# Side-chain replacements in a minibinder against a Mesotoga glycosyl transferase

How do you cover a protein surface that mixes nonpolar side chains with exposed backbone groups and a few charges? Burying the nonpolar parts is favorable, but polar groups that lose their water generally need new partners. That is the problem at this site on a family 2 glycosyl transferase from Mesotoga.

Target sequence: MYICLVVEDVLSEYTVRKILSEVRPDLTVKTVYKNGGFGYIKSNVKRFWKASQQIPFVVLADLDNEICAPSRVLNWLGFIPCTGRFVFRIAVHETESMLMADRGSFSDFLGISERLVPKDPDILLDPKEKLLSLVKRSKKRSLKEDILPSAGKHVTVGPAYNSSLAKYVLEFWNPQRAAGCSASLQKAIRALESLE

Starting minibinder, 87 residues: MSEENRKRLKELADGLYLLMKKYPGSTFNVVVEAGKKTADVFVDGVKKLTVEFEKIDDDMAQQVINMVKMHLDHYPVNISVEYKPLN

Backbone model:
Amino acid sequence: MYICLVVEDVLSEYTVRKILSEVRPDLTVKTVYKNGGFGYIKSNVKRFWKASQQIPFVVLADLDNEICAPSRVLNWLGFIPCTGRFVFRIAVHETESMLMADRGSFSDFLGISERLVPKDPDILLDPKEKLLSLVKRSKKRSLKEDILPSAGKHVTVGPAYNSSLAKYVLEFWNPQRAAGCSASLQKAIRALESLE
Amino acid sequence: MSEENRKRLKELADGLYLLMKKYPGSTFNVVVEAGKKTADVFVDGVKKLTVEFEKIDDDMAQQVINMVKMHLDHYPVNISVEYKPLN
Repeated sequence: MYICLVVEDVLSEYTVRKILSEVRPDLTVKTVYKNGGFGYIKSNVKRFWKASQQIPFVVLADLDNEICAPSRVLNWLGFIPCTGRFVFRIAVHETESMLMADRGSFSDFLGISERLVPKDPDILLDPKEKLLSLVKRSKKRSLKEDILPSAGKHVTVGPAYNSSLAKYVLEFWNPQRAAGCSASLQKAIRALESLE
Repeated sequence: MSEENRKRLKELADGLYLLMKKYPGSTFNVVVEAGKKTADVFVDGVKKLTVEFEKIDDDMAQQVINMVKMHLDHYPVNISVEYKPLN
């Protein structure tokens, strides 16, 4: 069965694809919409919902903590769709939280002590900043050069941030193990398992 | 859905969210009564929120049900919904 993905960036795409390969290997991703970030999703969500009548859609959008997911969907669509062919999933946490939730794999990837990795990444206020702080502790110079921003003030991440973390996702990260430390990931997996 | 009912649904969704934060680990029940035009939120059997809608037909009740399911899908909450239609 074919589906479409709507995600904010390539790292989110690889993360969702890894989850799907484990829990729904019967699904084939036909199209990925990943440009334009949050504003693009907001501007196009009605179009995505209409298209979902023909082919199922999985939409991942970040949630700020000031508005609940149903209220955001109401603001964007004017109604709350049924589950099934349109999984509008508001990510309670950034993708970085899910990556750190496989604590053993993430610490091994960086070559740092596992005890430095948060035990419950779902409660982090800024998962990306936490991830960058852990990378700073790595002795692996190439990872630091790829992931960490250079001395320039106008960049927030390194030149190979997404590709380096995508390699982590593809080669090391296990979504079922990560779900052991992330209730939000457990719910995301369950939503993808229920897609019809 | 009327603009007024959309505002009431948002009020219910937001109010439920605040109650979930205030009472973590509690059991939540939402009761939608078409005859009273109300949706009530009970926390461990105690009514904590009532939202009065302009009208509750089956489509509006389904919107409340979808809203409750979305909360269940996104948050660590134990919640159910019951719909009492007109006879």

The binder meets the site mainly through two helices. All structures and outcomes here come from computational prediction and assessment of the interface, not from measurement.

## Trial 1: M1V, N66M and M67Y

The binder's Met1 rests on target Phe79. In its second helix, Asn66 touches target Ile80 and Cys82 and hydrogen-bonds to the Ile80 backbone, while Met67 lies against target Pro70 and Ile80. Carrying M1V, N66M and M67Y, the binder forms a predicted interaction far weaker than that of the starting design. No reliable pose emerges, so contacts cannot show which replacement is responsible.

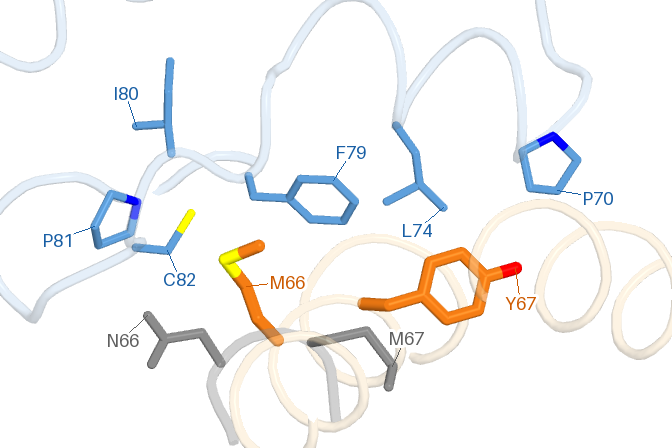
N66M and M67Y, with old side chains in gray, new ones in orange, and target Pro70, Leu74, Phe79, Ile80, Pro81 and Cys82 in blue. The close-ups each come from a single predicted structure, whose polar contacts are dashed; a bond that most other predictions lack is treated as absent in the text.

## Trial 2: M60F

Met60, in the binder's second helix, has no consistent target contact. Calculations indicate that M60F strongly disfavors complex formation. The variant cannot be placed with confidence. A rigid ring might disturb the binder's own packing, but the contacts offer no explanation.

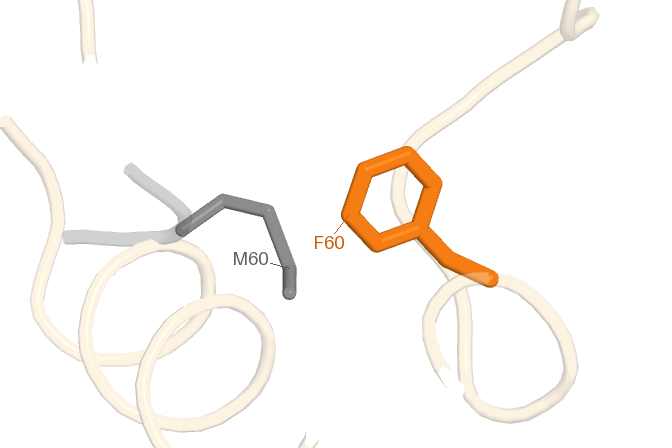
M60F laid onto the earlier design's pose, with no target residue near enough to draw.

## Trial 3: L9Q

Leu9, in the binder's first helix, sits against target Leu74. With L9Q present, the binder's hold is expected to loosen greatly. No dependable pose is found, plausibly because a polar amide spoils a nonpolar contact between two leucines.

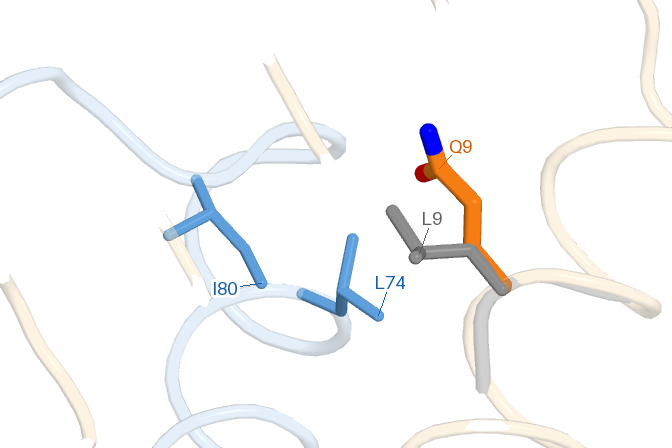
L9Q laid onto the earlier design's pose, beside target Leu74 and Ile80.

## Trial 4: M67F

Binder Met67 spans target Pro70 and Ile80. Engineered into the running best, M67F sharply loosens predicted binding. The ring touches only Pro70, and binder Met70 loses contact with target Ala69. This spot seems to need a flexible chain more than aromatic bulk, which also fits the trial containing M67Y.

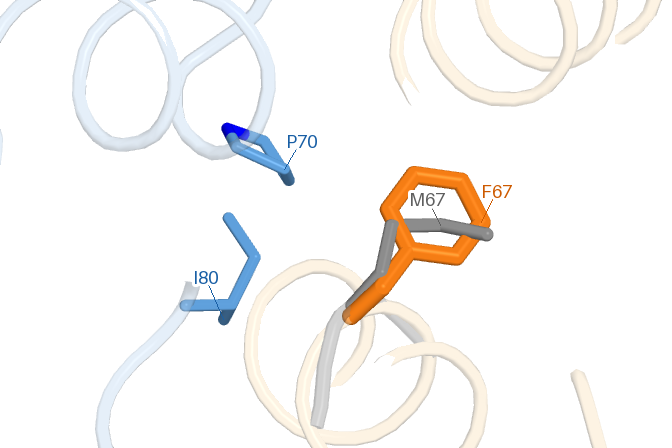
M67F beside target Pro70 and Ile80.

## Trial 5: N66Y

Binder Asn66 contacts target Ile80 and Cys82, with a hydrogen bond to the Ile80 backbone. Under N66Y, modelled binding is essentially unaffected, and the replacement is not kept. Tyrosine touches both residues but lacks the hydrogen bond, while binder Met67 and Met70 lose contact with Ile80. Packing by the ring may roughly repay those losses.

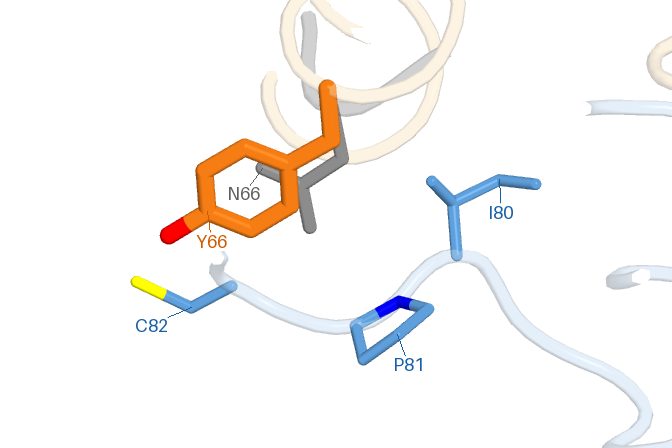
N66Y beside target Ile80, Pro81 and Cys82.

## Trial 6: R6Y

Arg6, in the binder's first helix, lies on target Leu74 and Gly78. Carrying R6Y, the binder about matches the running best in predicted strength, so arginine stays. Tyrosine keeps both contacts and adds a hydrogen bond to the Leu74 backbone, while binder Lys10 switches its hydrogen bond from target Ser71 to Asn75. The added bond may be worth little more than the bond to water it replaces.

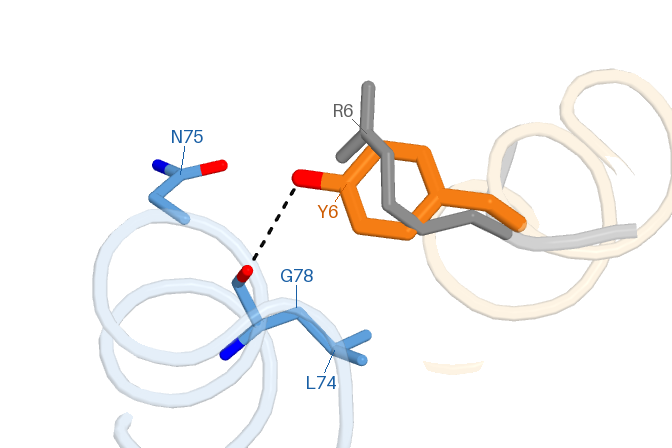
R6Y beside target Leu74, Asn75 and Gly78.

## Trial 7: L9I, L72I and D73Y

Binder Leu9 touches target Leu74. Near the end of the second helix, binder Leu72 and Asp73 hydrogen-bond through their backbones to target Lys187 and Arg89, respectively. Calculations indicate that L9I, L72I and D73Y together heavily disfavor the complex. The pose is uncertain. Two beta-branched residues could strain the helices, though this trial cannot separate the replacements.

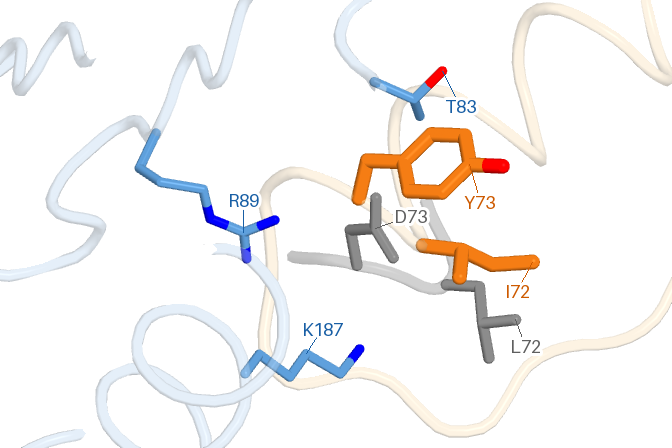
D73Y and L72I with target Thr83, Arg89 and Lys187.

## Trial 8: V31I

Val31, in the binder's first strand, makes no lasting contact with the target. Provided V31I is present, the binder's hold is predicted to tighten, and this becomes the running best.

Ile31 has no steady target contact either. However, binder Lys10 trades its hydrogen bond to target Ser71 for packing there and a salt bridge with target Glu66, and binder Asp14 gains contact with target Ile67. The extra carbon may adjust the binder's internal packing, and with it the position of the first helix.

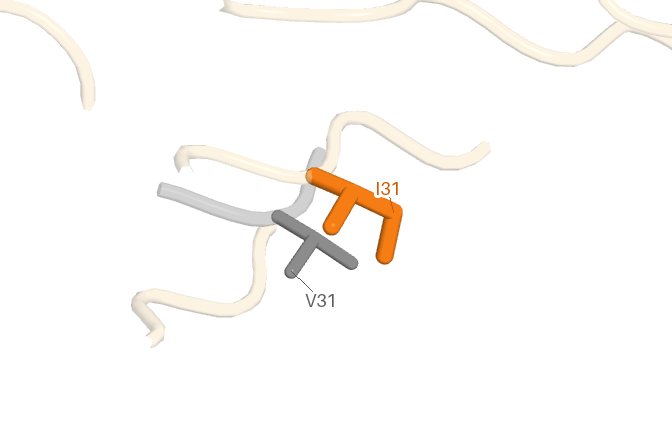
V31I, with no target residue near enough to draw.

## Trial 9: Y17G, L72A and Y75R

Tyr17, in the binder's first helix, covers target Ile67 and Cys68, and binder Leu72 bonds through its backbone to target Lys187. Tyr75, in a binder loop, touches target Cys68, Ala69 and Val92 and hydrogen-bonds to the Ala69 backbone. Built into the running best, Y17G, L72A and Y75R loosen computed binding.

Ala72 keeps the backbone bond, but Gly17 has no stable contact and Arg75 only grazes target Val92 and Lys187. Losing two aromatic surfaces probably outweighs a new hydrogen bond from binder Lys69 to target Thr83.

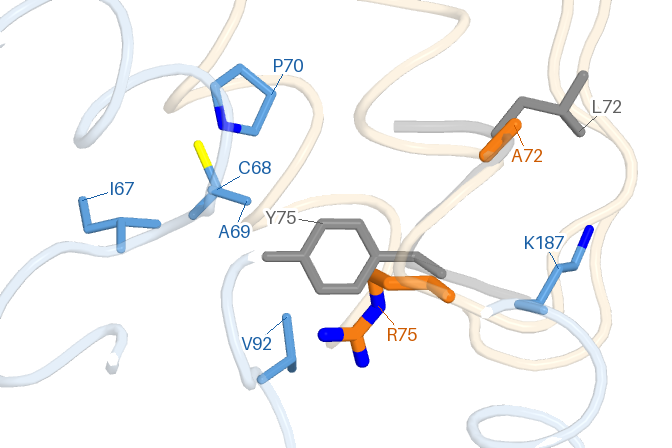
Y75R and L72A with target Ile67, Cys68, Ala69, Pro70, Val92 and Lys187.

## Trial 10: K10E, N66D and D73N

Binder Lys10 pairs with target Glu66, binder Asn66 bonds to the target's Ile80 backbone, and the backbone of binder Asp73 bonds to target Arg89. Under K10E, N66D and D73N, predicted binding is worse.

Asn73 keeps its bond, but Glu10 loses the salt bridge and Asp66 retains only packing on Ile80. A carboxylate can neither complement glutamate's charge nor donate a hydrogen bond, so either acidic replacement could contribute.

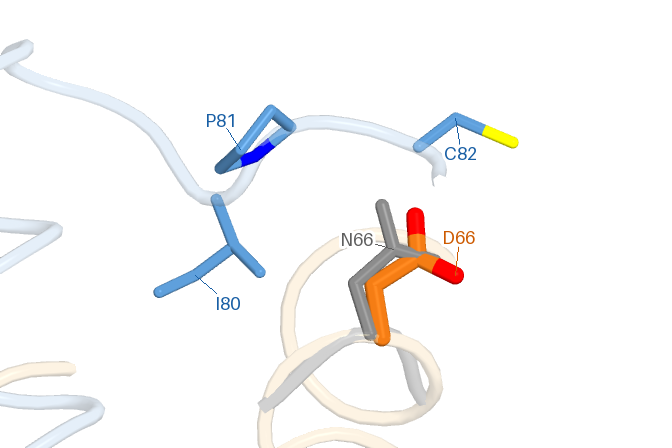
N66D beside target Ile80, Pro81 and Cys82.

## Trial 11: P76D

Pro76, in the loop after the binder's second helix, just brushes target Lys187. Calculations indicate that P76D favors complex formation, and it joins V31I in the running best. Asp76 also makes only marginal contact, and binder Met70 loses target Ala69, so the contacts do not explain the gain. Longer-range attraction to the lysine or a more relaxed loop might.

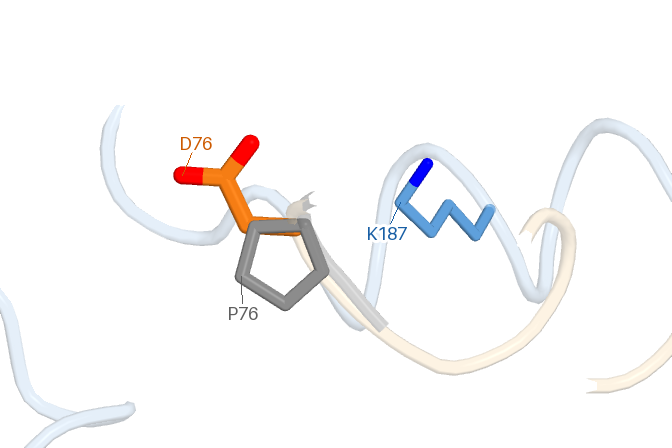
P76D beside target Lys187.

## Trial 12: L72I

Binder Leu72 engages target Lys187 through its backbone. With L72I alone, the binder's hold is expected to loosen. The bond survives, and binder Met70 even regains target Ala69. The cost may instead be internal, since isoleucine branches next to the backbone and suits a helix less well than leucine.

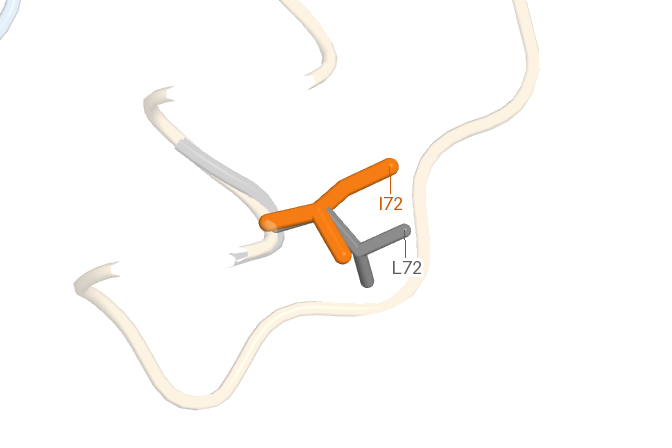
L72I, with no target residue close enough to show.

## Trial 13: L72R

Binder Leu72, with its backbone bond to target Lys187, now becomes arginine. Engineered into the running best, L72R roughly preserves predicted binding and is not carried forward. The bond again persists. Arginine, like leucine, lacks a beta branch, suggesting that shape near the backbone matters more here than hydrophobicity.

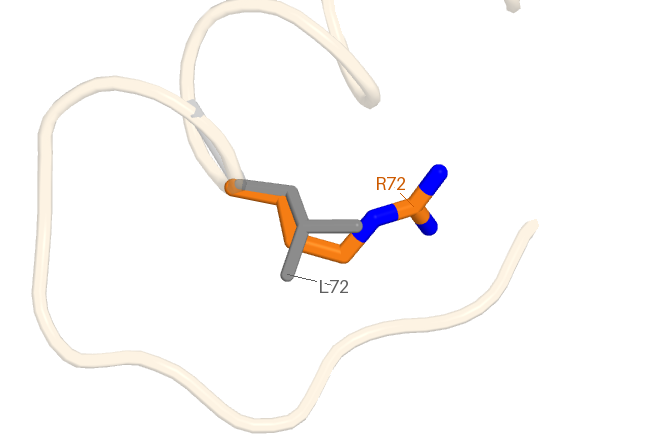
L72R, with no target residue close enough to show.

## Trial 14: Y17H, N66I and H74W

Binder Tyr17 covers target Ile67 and Cys68, and binder Asn66 bonds to target Ile80. His74, ending the binder's second helix, nestles against target Ala69, Arg89 and Ile90 and hydrogen-bonds to the Ile90 backbone. Under Y17H, N66I and H74W, modelled binding is far worse.

His17 keeps its contacts, Ile66 adds target Cys82, Trp74 adds target Phe88, and binder Asp76 gains a salt bridge with target Lys187. Yet the hydrogen bonds from binder positions 66, 72, 73 and 74 all disappear. The bulky indole may displace the helix end, although H74W is never tested alone.

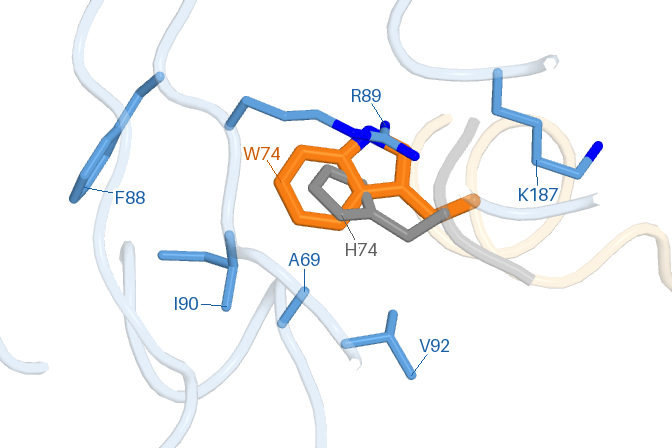
H74W with target Ala69, Phe88, Arg89, Ile90, Val92 and Lys187.

## Trial 15: E4K, N66M and H71M

Glu4, in the binder's first helix, has no regular target contact. In its second helix, Asn66 touches and bonds to target Ile80, and His71 rests on target Cys68 and Pro70. Carrying E4K, N66M and H71M, the binder forms a stronger predicted interaction than the running best, and all three are kept.

Lys4 has no regular contact either. Met66 gives up the hydrogen bond but touches target Ile80 and Cys82, and Met71 keeps histidine's partners. Binder Gln63 gains packing on target Ile80, as does binder His74 on target Val92. Flexible methionines plausibly mould to this nonpolar surface, but the credit belongs to the whole set. N66M also appears in the first trial, so its companions evidently matter.

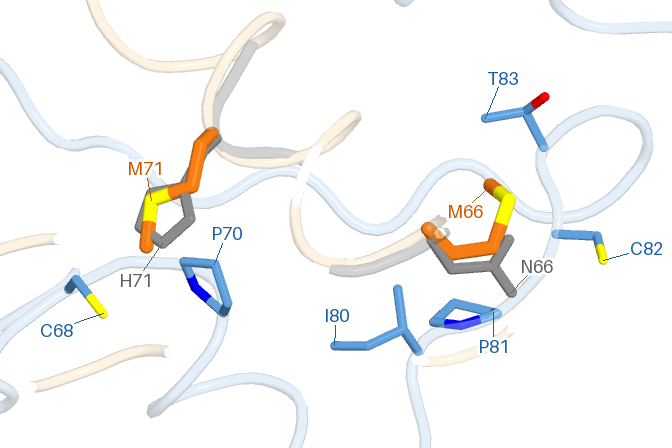
N66M and H71M with target Cys68, Pro70, Ile80, Pro81, Cys82 and Thr83.

## What this target wants from a binder

The overall best design carries E4K, V31I, N66M, H71M and P76D. It is predicted to bind far better than the start, with a confidently modelled interface.

Final sequence: MSEKNRKRLKELADGLYLLMKKYPGSTFNVIVEAGKKTADVFVDGVKKLTVEFEKIDDDMAQQVIMMVKMMLDHYDVNISVEYKPLN

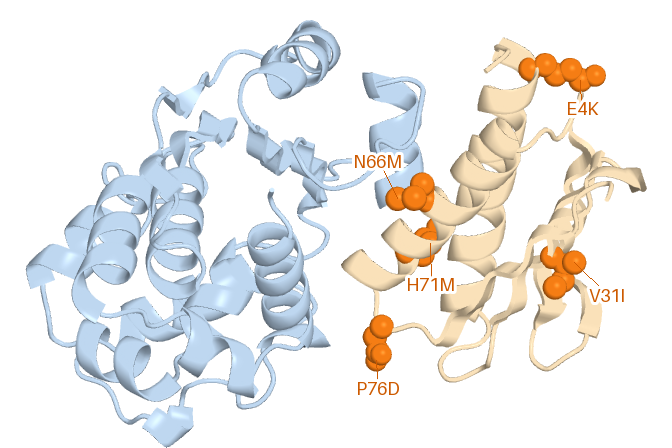
The final complex, with the target in pale blue, the binder in pale orange and side chains that differ from the start as orange spheres.

The predictions favor a flexible, nonpolar center: binder methionines 66, 67, 70 and 71 over target Cys68, Pro70, Val73, Ile80 and Cys82. Around it, they favor keeping binder Leu9 against target Leu74, the rings of binder Tyr17 and Tyr75 beside target Cys68, and a positive charge at binder position 10 facing target Glu66.

At the end of the second helix, the favored designs retain binder His74, bonded to the target's Ile90 backbone, and the backbone bonds from binder positions 72 and 73. Binder Ile31 and Asp76 each improve predicted binding with little or no direct contact, so positions outside the interface deserve attention too.

The predictions argue against glutamine at binder position 9, phenylalanine at 60 or 67, and isoleucine at 72. Less certainly, because the evidence comes from combined replacements, they also discourage acids at 10 and 66, tryptophan at 74, and stripping the rings from 17 and 75.